Designing a nanobody against a transposase-like protein from Chloroflexota

The starting design was a nanobody modelled against a largely acidic patch of loops and strands on its target, a transposase-like Mu C-terminal domain-containing protein from Chloroflexota.

Starting nanobody: EVQLVESGGGVVQPGGSLRLSCVASRITVSRTIMAWYRQTPGNQRDWLATITRGGRLFYADSVKGRFTVSRDNAKNTVYLQMNSLRPEDTALYYCRDFSRGYWGQGTLVTVSS

Target: MLHQHLSRLYATIYSRGEIEVERFCVKQPSMLRGRIAGRLRFYDGSTLEFEEILELQKTRRITKVYYKYHYQHADGTLVFRYDNAPHHPEVPTFPDHLHIEDRVEAAEPPDLSDVLRKIDGLLYPTGQREGTPDKRGGEEDDA

Predicted complex (target, then binder):
């Protein structure tokens, strides 16, 4: 159960060619509990810091009892953070929520793939990799 | 085989300047994302700066205002101009093809009186 989750995380992270993995740590203190943490650097100097604490419930279901996905600019300014700290009872998805700039919004719990997709939308708003020479008018190898 | 060759490192006094060069072969520097890193003994490499395919520039706070990245497409070369050097800038400096993950061999910069 935890092994499959780790395999998906590894596949998600290392399939991407434009990410530097600055830290990746896995601890499994018991059969019922695991902790995963990491820091990813993007080409513009922005970073994603993430942590997940997983627990196997009596129902044999794995729950993410704690998570944080903190994405910031190179200067440390917050861009967004998903977390489930119980400080925002006003949102419909409590305790799950999303910080964007100065706001807190309702959000379903993401996985790392969802978070990376959101970051891709910020880094590549037109769907093109950063700094690609102008190919809009004559690009024949776009699908 | 992609090769990235850094040069221009040396010994300089605090407040001095150096210009590093990174000459690339078998890639075109204007068609990839190029970055500068540095490493001190016992530590991981630290990101310093990026120049994108389109020429946009990004800098780590520790070097912003002192270091400048530039590119000469005709020479297939990326530069790091380092001004107002400090002893804490002493490190092995690497260029990187960030898109593909290739590293250069590094060039040593020592800032000391």

Every structure and every effect on binding here was computed, not measured, with outcomes reflecting how a predicted interface scored. Numbering is sequential along each chain, not by an antibody scheme.

The nanobody's Ile33 in CDR1, Thr50, Thr52 and Phe58 in CDR2, and Phe98 in CDR3 gathered around target Tyr43. Its Arg53, Arg56 and Arg96 formed salt bridges with target Glu18, Glu130 and Glu20, respectively, while framework Trp47 lay against target Arg41, Asp44, Gly45 and Ala74. Each design below made swaps in the current lead, the best nanobody so far.

1. Swapping Arg31 to Ser, Arg96 to Tyr and Phe98 to Trp gave a design that scored below the start. Arg31 had no steady partner, but Arg96 had paired with target Glu20, and Phe98 had nestled against target Glu18, Phe42 and Tyr43. The design could not be placed reliably, so blaming the lost charge or larger ring remained a guess.

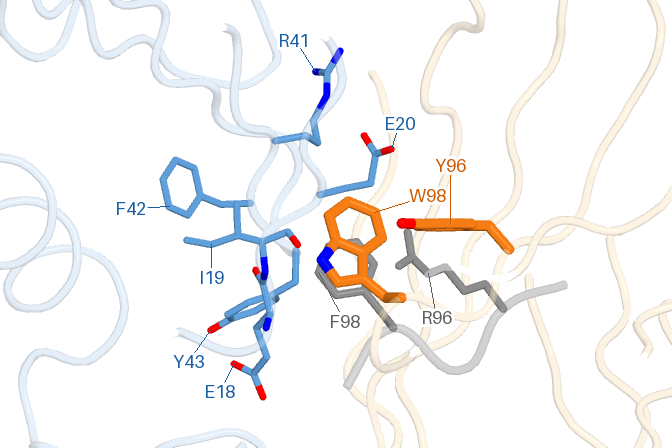
Phe98 to Trp and Arg96 to Tyr near target Glu20, Phe42 and Tyr43, with old side chains gray, new ones orange and target residues blue. In every panel, a dashed line is a polar contact in that particular model; the text follows the consensus of the predictions, so the two can differ.

2. With Ile33 to Val, Arg53 to Asp and Ser99 to Lys, the design scored far below the start. No dependable pose emerged. Aspartate plausibly repelled target Glu18, the former partner of Arg53, and valine offered less surface for target Tyr43. Ser99 had only grazed the target.

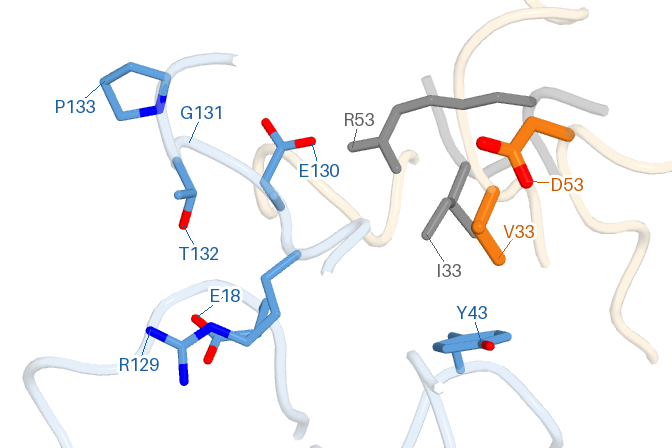
Arg53 to Asp and Ile33 to Val with target Glu18, Tyr43 and Glu130.

3. Gly54 to Arg and Phe58 to His together scored above the start, making this design the current lead. Arg54 brushed target Asp134, where glycine had held no steady contact, and His58 kept target Asp44 but left Tyr43. The pose shifted, and Arg53's hydrogen bond and Arg56's salt bridge to target Glu130 disappeared. Extra positive charge may have suited the acidic surface, but the contacts did not explain the gain.

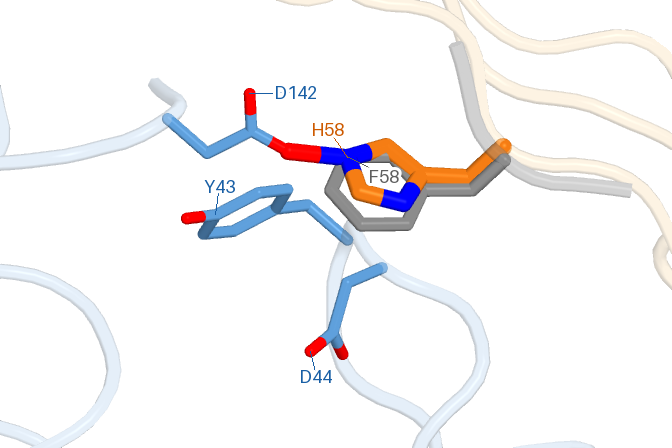
Phe58 to His beside target Tyr43, Asp44 and Asp142.

4. A design carrying Arg53 to Glu and Arg56 to Lys scored far below the current lead. Its placement was uncertain. Arg56 no longer had a steady partner, whereas Arg53 had bridged to target Glu18 and Glu130, so putting an acid among those acids seemed the likelier cause.

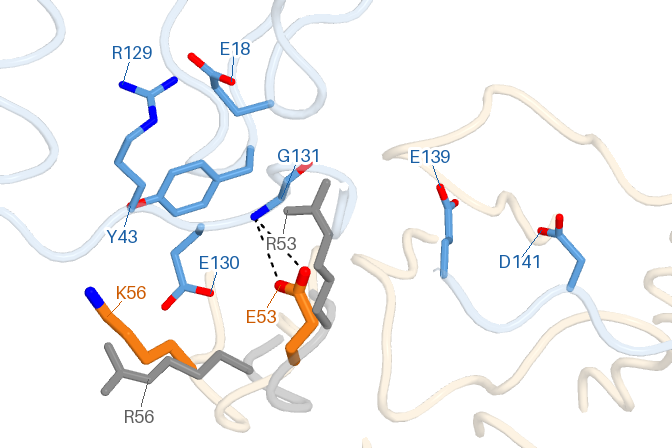
Arg53 to Glu and Arg56 to Lys with target Glu18 and Glu130.

5. Arg54 to Lys, paired with Ser99 to Arg, scored far below the current lead. Lys54 gained a hydrogen bond to the backbone of target Glu140. However, Arg99 rested on target Gly17 without the backbone hydrogen bond that serine had made to target Glu18, and the nanobody's Asp61 came close to the like-charged target Asp75. Those costs may have outweighed the new contacts.

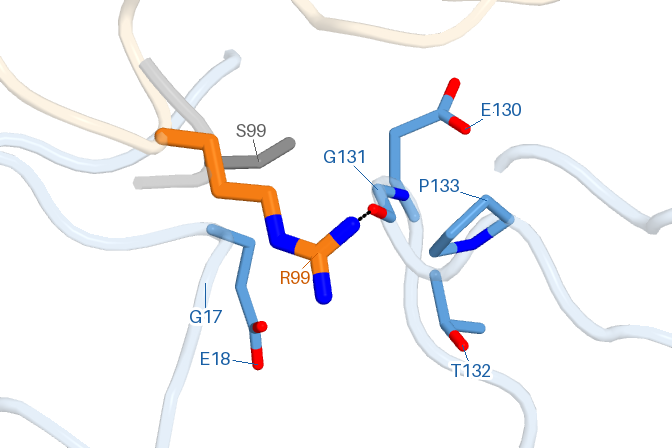
Ser99 to Arg near target Gly17 and Glu18.

6. The swaps His58 to Phe, Ser99 to Gly and Arg100 to Lys scored above the current lead and were carried forward with Arg54. Phe58 regained target Tyr43, and the Gly99 backbone hydrogen-bonded to target Glu20, although Lys100 lost arginine's salt bridge to target Glu130. In the shifted pose, framework Tyr37 hydrogen-bonded to target Glu22 and Phe98 reached target Arg41. Glycine, small and flexible, may have let CDR3 settle closer.

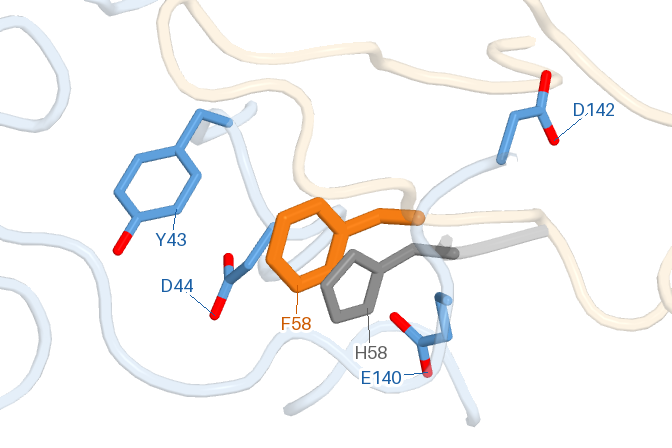
His58 to Phe beside target Tyr43 and Asp44.

7. Next came Thr50 to Asp, Gly55 to Ile and Leu57 to Met, which scored far below the current lead. The prediction found no convincing arrangement. Thr50 had touched target Tyr43 and hydrogen-bonded to its backbone, a snug site probably ill suited to a charged aspartate. Gly55 and Leu57 had only skimmed the target's acidic tail.

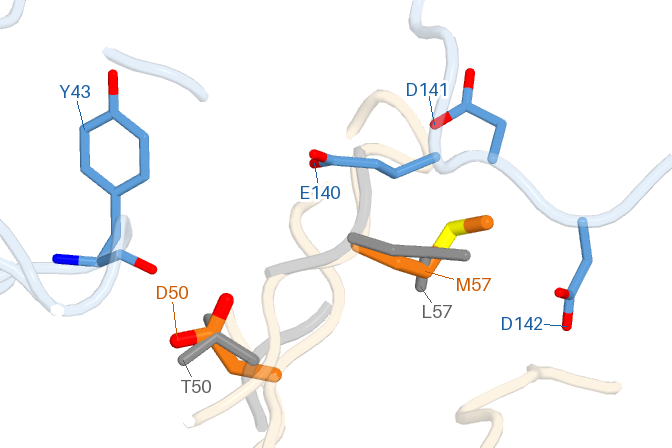
Thr50 to Asp and Leu57 to Met, laid onto the earlier pose, with target Tyr43 and Glu140.

8. Changing Arg53 to Thr, Arg54 to Gln and Phe98 to Lys left the design scoring far below the current lead. Arg54 had been peripheral, but Arg53 had paired with target Glu18, and Phe98 had contacted target Glu18 through Glu20 and Arg41 through Tyr43. Lysine presumably could not replace that broad ring, though there was no trustworthy pose to check.

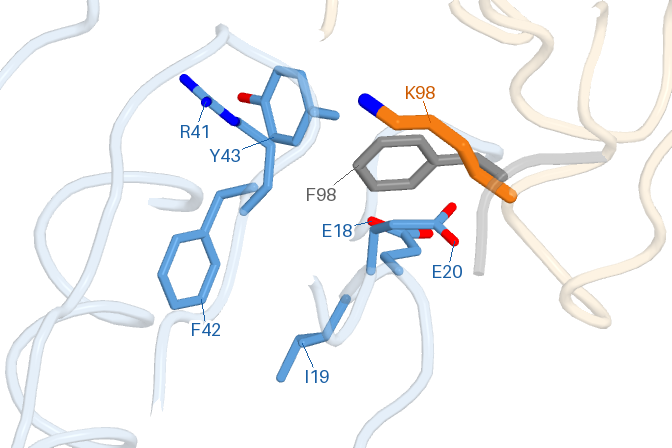
Phe98 to Lys, laid onto the earlier pose, among target Glu18, Glu20, Phe42 and Tyr43.

9. The design with Thr50 to Leu, Gly55 to Ile and Phe58 to Leu scored far below the current lead. How it sat was unresolved. Leu50 lacked a hydroxyl to offer the backbone of target Tyr43, and Leu58 had no ring to lay against that residue. Ile55 might also have strained CDR2.

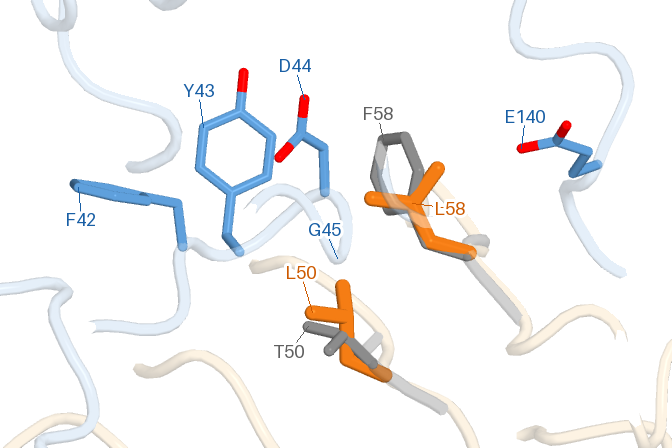
Phe58 to Leu and Thr50 to Leu, laid onto the earlier pose, with target Tyr43 and Asp44.

10. Arg53 to Gly and Phe58 to Leu scored far below the current lead. Gly53 made a backbone hydrogen bond with target Glu130, but the salt bridge to target Glu18 was gone. Leu58 still met target Tyr43 and Asp44, yet the nanobody moved, and Thr50 lost its packing against target Tyr43, as did Tyr37 against target Glu22. New contacts elsewhere apparently did not compensate.

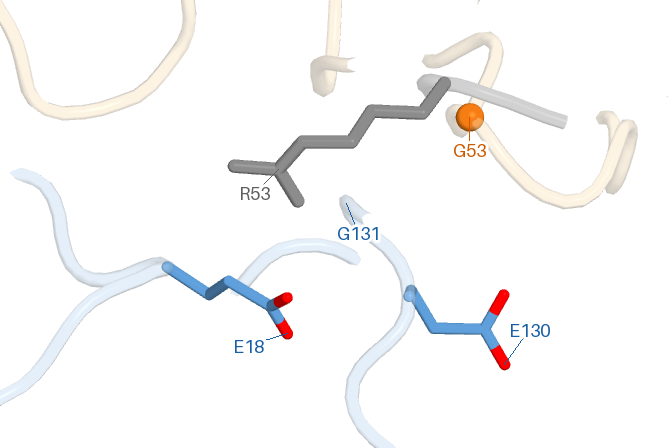
Arg53 to Gly with target Glu18, Glu130 and Gly131.

11. After Leu57 to Arg and Phe58 to Ile, the design scored far below the current lead. Arg57 made only glancing contact with the target's tail, while Ile58 held target Asp44 but not Tyr43. As the pose shifted, Thr50 lost both its hydrogen bond and its packing with that tyrosine, suggesting a loosened interface core.

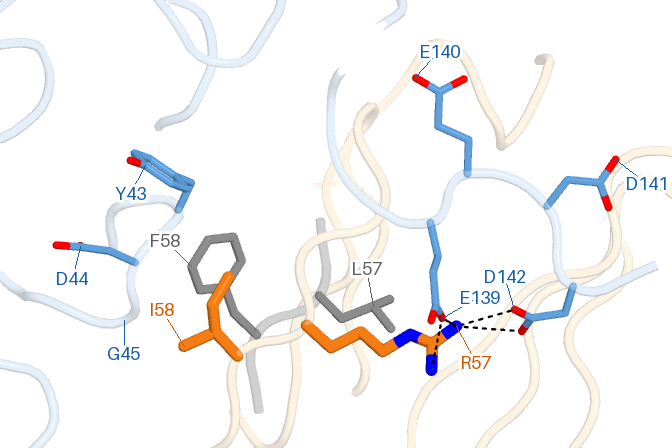
Phe58 to Ile and Leu57 to Arg with target Tyr43, Asp44, Glu139 and Asp142.

12. Combining Gly55 to Gln with Phe98 to Arg gave a design that scored far below the current lead. It had no reliable pose. Gly55 had scarcely reached target Asp141, while Phe98 had been extensively packed, so the site around target Phe42 probably needed the ring more than a positive charge.

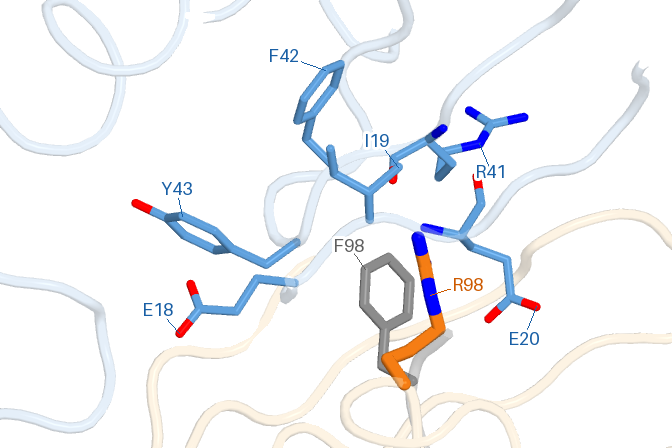
Phe98 to Arg, laid onto the earlier pose, among target Glu18, Glu20, Phe42 and Tyr43.

13. Leu57 to Ile and Gly99 to Phe scored far below the current lead. Ile57 found no steady partner. Phe99 leaned on target Gly17, Glu18 and Gly131 but gave up the hydrogen bond to target Glu20. Its bulk may have driven the accompanying shift, which broke Arg53's salt bridge to target Glu18 and drew Phe98 off target Ile19.

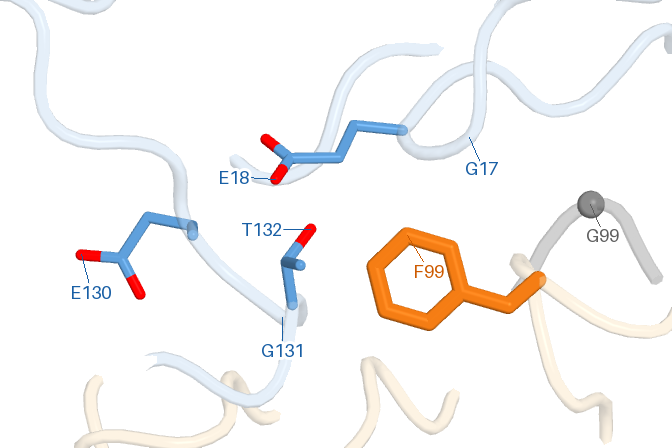
Gly99 to Phe near target Gly17, Glu18 and Gly131, with the old binder laid onto the new pose.

14. With Arg54 to Ser and Phe58 to Met, the nanobody scored far below the current lead. Ser54 lost arginine's faint contacts with target Glu130, Thr132 and Pro133, while Met58 still lay against target Tyr43 and Asp44. The pose moved, but these modest contact changes did not explain so large a drop.

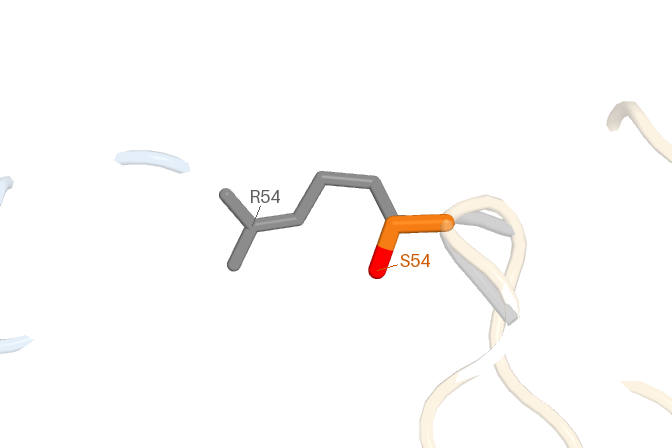
Arg54 to Ser, with the old binder laid onto the new pose and no target residue close enough to draw.

15. Swapping Thr52 to His and Arg53 to His produced a design that scored below the current lead. His52 stayed against target Tyr43, but His53 lost hold of target Glu18 and Glu130. Shorter than arginine and mostly uncharged, histidine was probably a poor partner for those acids.

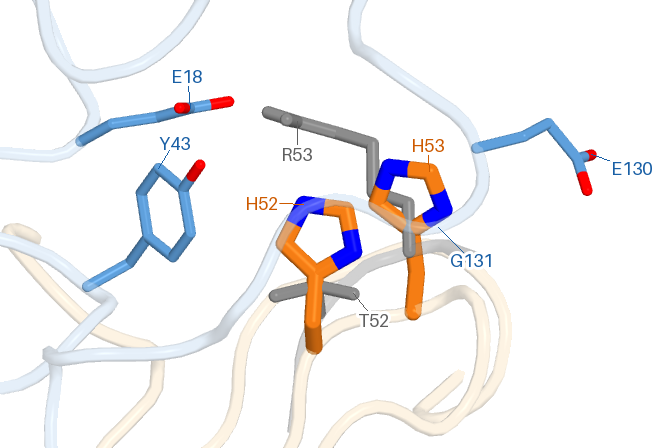
Arg53 to His and Thr52 to His with target Glu18, Tyr43 and Glu130.

16. The pair Arg54 to Glu and Gly99 to Ser scored below the current lead. Glu54 made no lasting contact, and Ser99 hydrogen-bonded to target Glu18 instead of Glu20. Tyr37 left target Glu22 and Phe98 left target Ile19, consistent with Gly99 having helped to seat the nanobody.

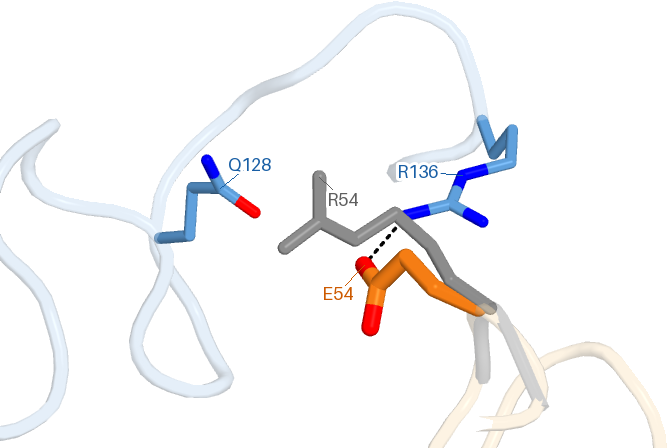
Arg54 to Glu near target Gln128 and Arg136, with the old binder laid onto the new pose.

17. A design with Ile33 to His, Phe58 to Tyr and Gly99 to Lys scored far below the current lead. His33 added a hydrogen bond to target Glu18, and Tyr58 kept target Tyr43 and Asp44. The trouble more likely lay in CDR3: in the altered pose, Lys99 lost glycine's bond to target Glu20, and Phe98 slipped off target Arg41.

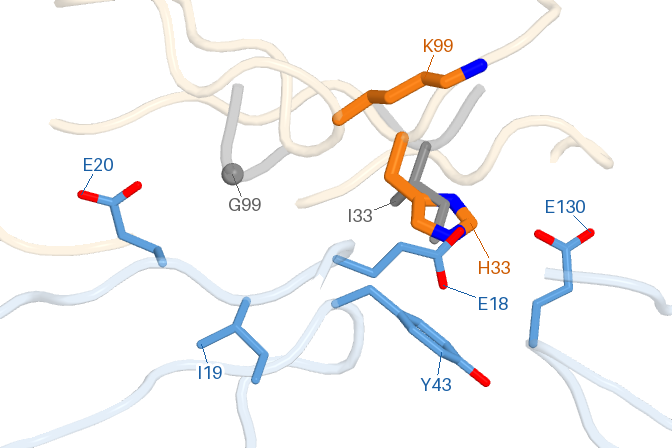
Ile33 to His and Gly99 to Lys with target Glu18, Glu20 and Tyr43.

The best overall was design 6, which scored far above the start and differed from it by Gly54 to Arg, Ser99 to Gly and Arg100 to Lys. Its interface was predicted with moderate confidence.

Final nanobody: EVQLVESGGGVVQPGGSLRLSCVASRITVSRTIMAWYRQTPGNQRDWLATITRRGRLFYADSVKGRFTVSRDNAKNTVYLQMNSLRPEDTALYYCRDFGKGYWGQGTLVTVSS

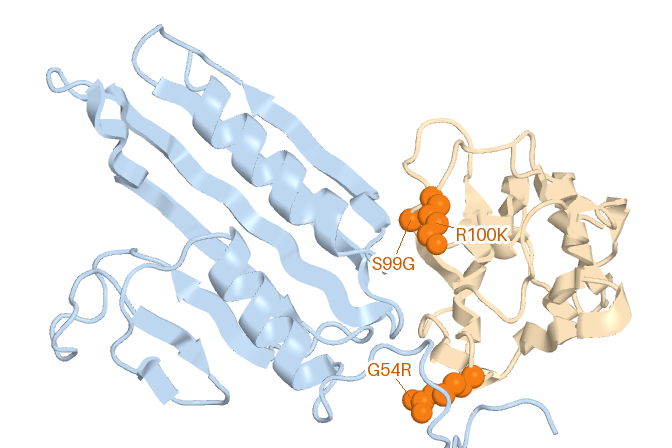
The final complex, with the target pale blue, the nanobody pale orange and the side chains that differ from the start as orange spheres.

No swap was tested alone, so each position's preference remained an inference. The predictions favored a close, uncharged fit around target Tyr43, built from the nanobody's Ile33, Thr52, a small hydrogen-bonding Thr50, and phenylalanines at 58 and 98. Histidine at 58 appeared in an improved design, but designs with leucine, isoleucine, methionine or tyrosine there scored far below the lead. Every design that replaced Thr50 or Phe98 lost ground.

Around that core, the predictions favored Arg53 and Arg96 paired with target Glu18 and Glu20, supported by framework Tyr37 and Trp47. They also favored Gly99, with its backbone bonded to target Glu20, and Arg54, though its light contacts left the reason unclear. Positive charge alone was not enough on this acidic target. For predicted binding, the things to avoid were acidic or shorter side chains at nanobody position 53, bulky ones at 99, and charged ones in place of Thr50 or Phe98.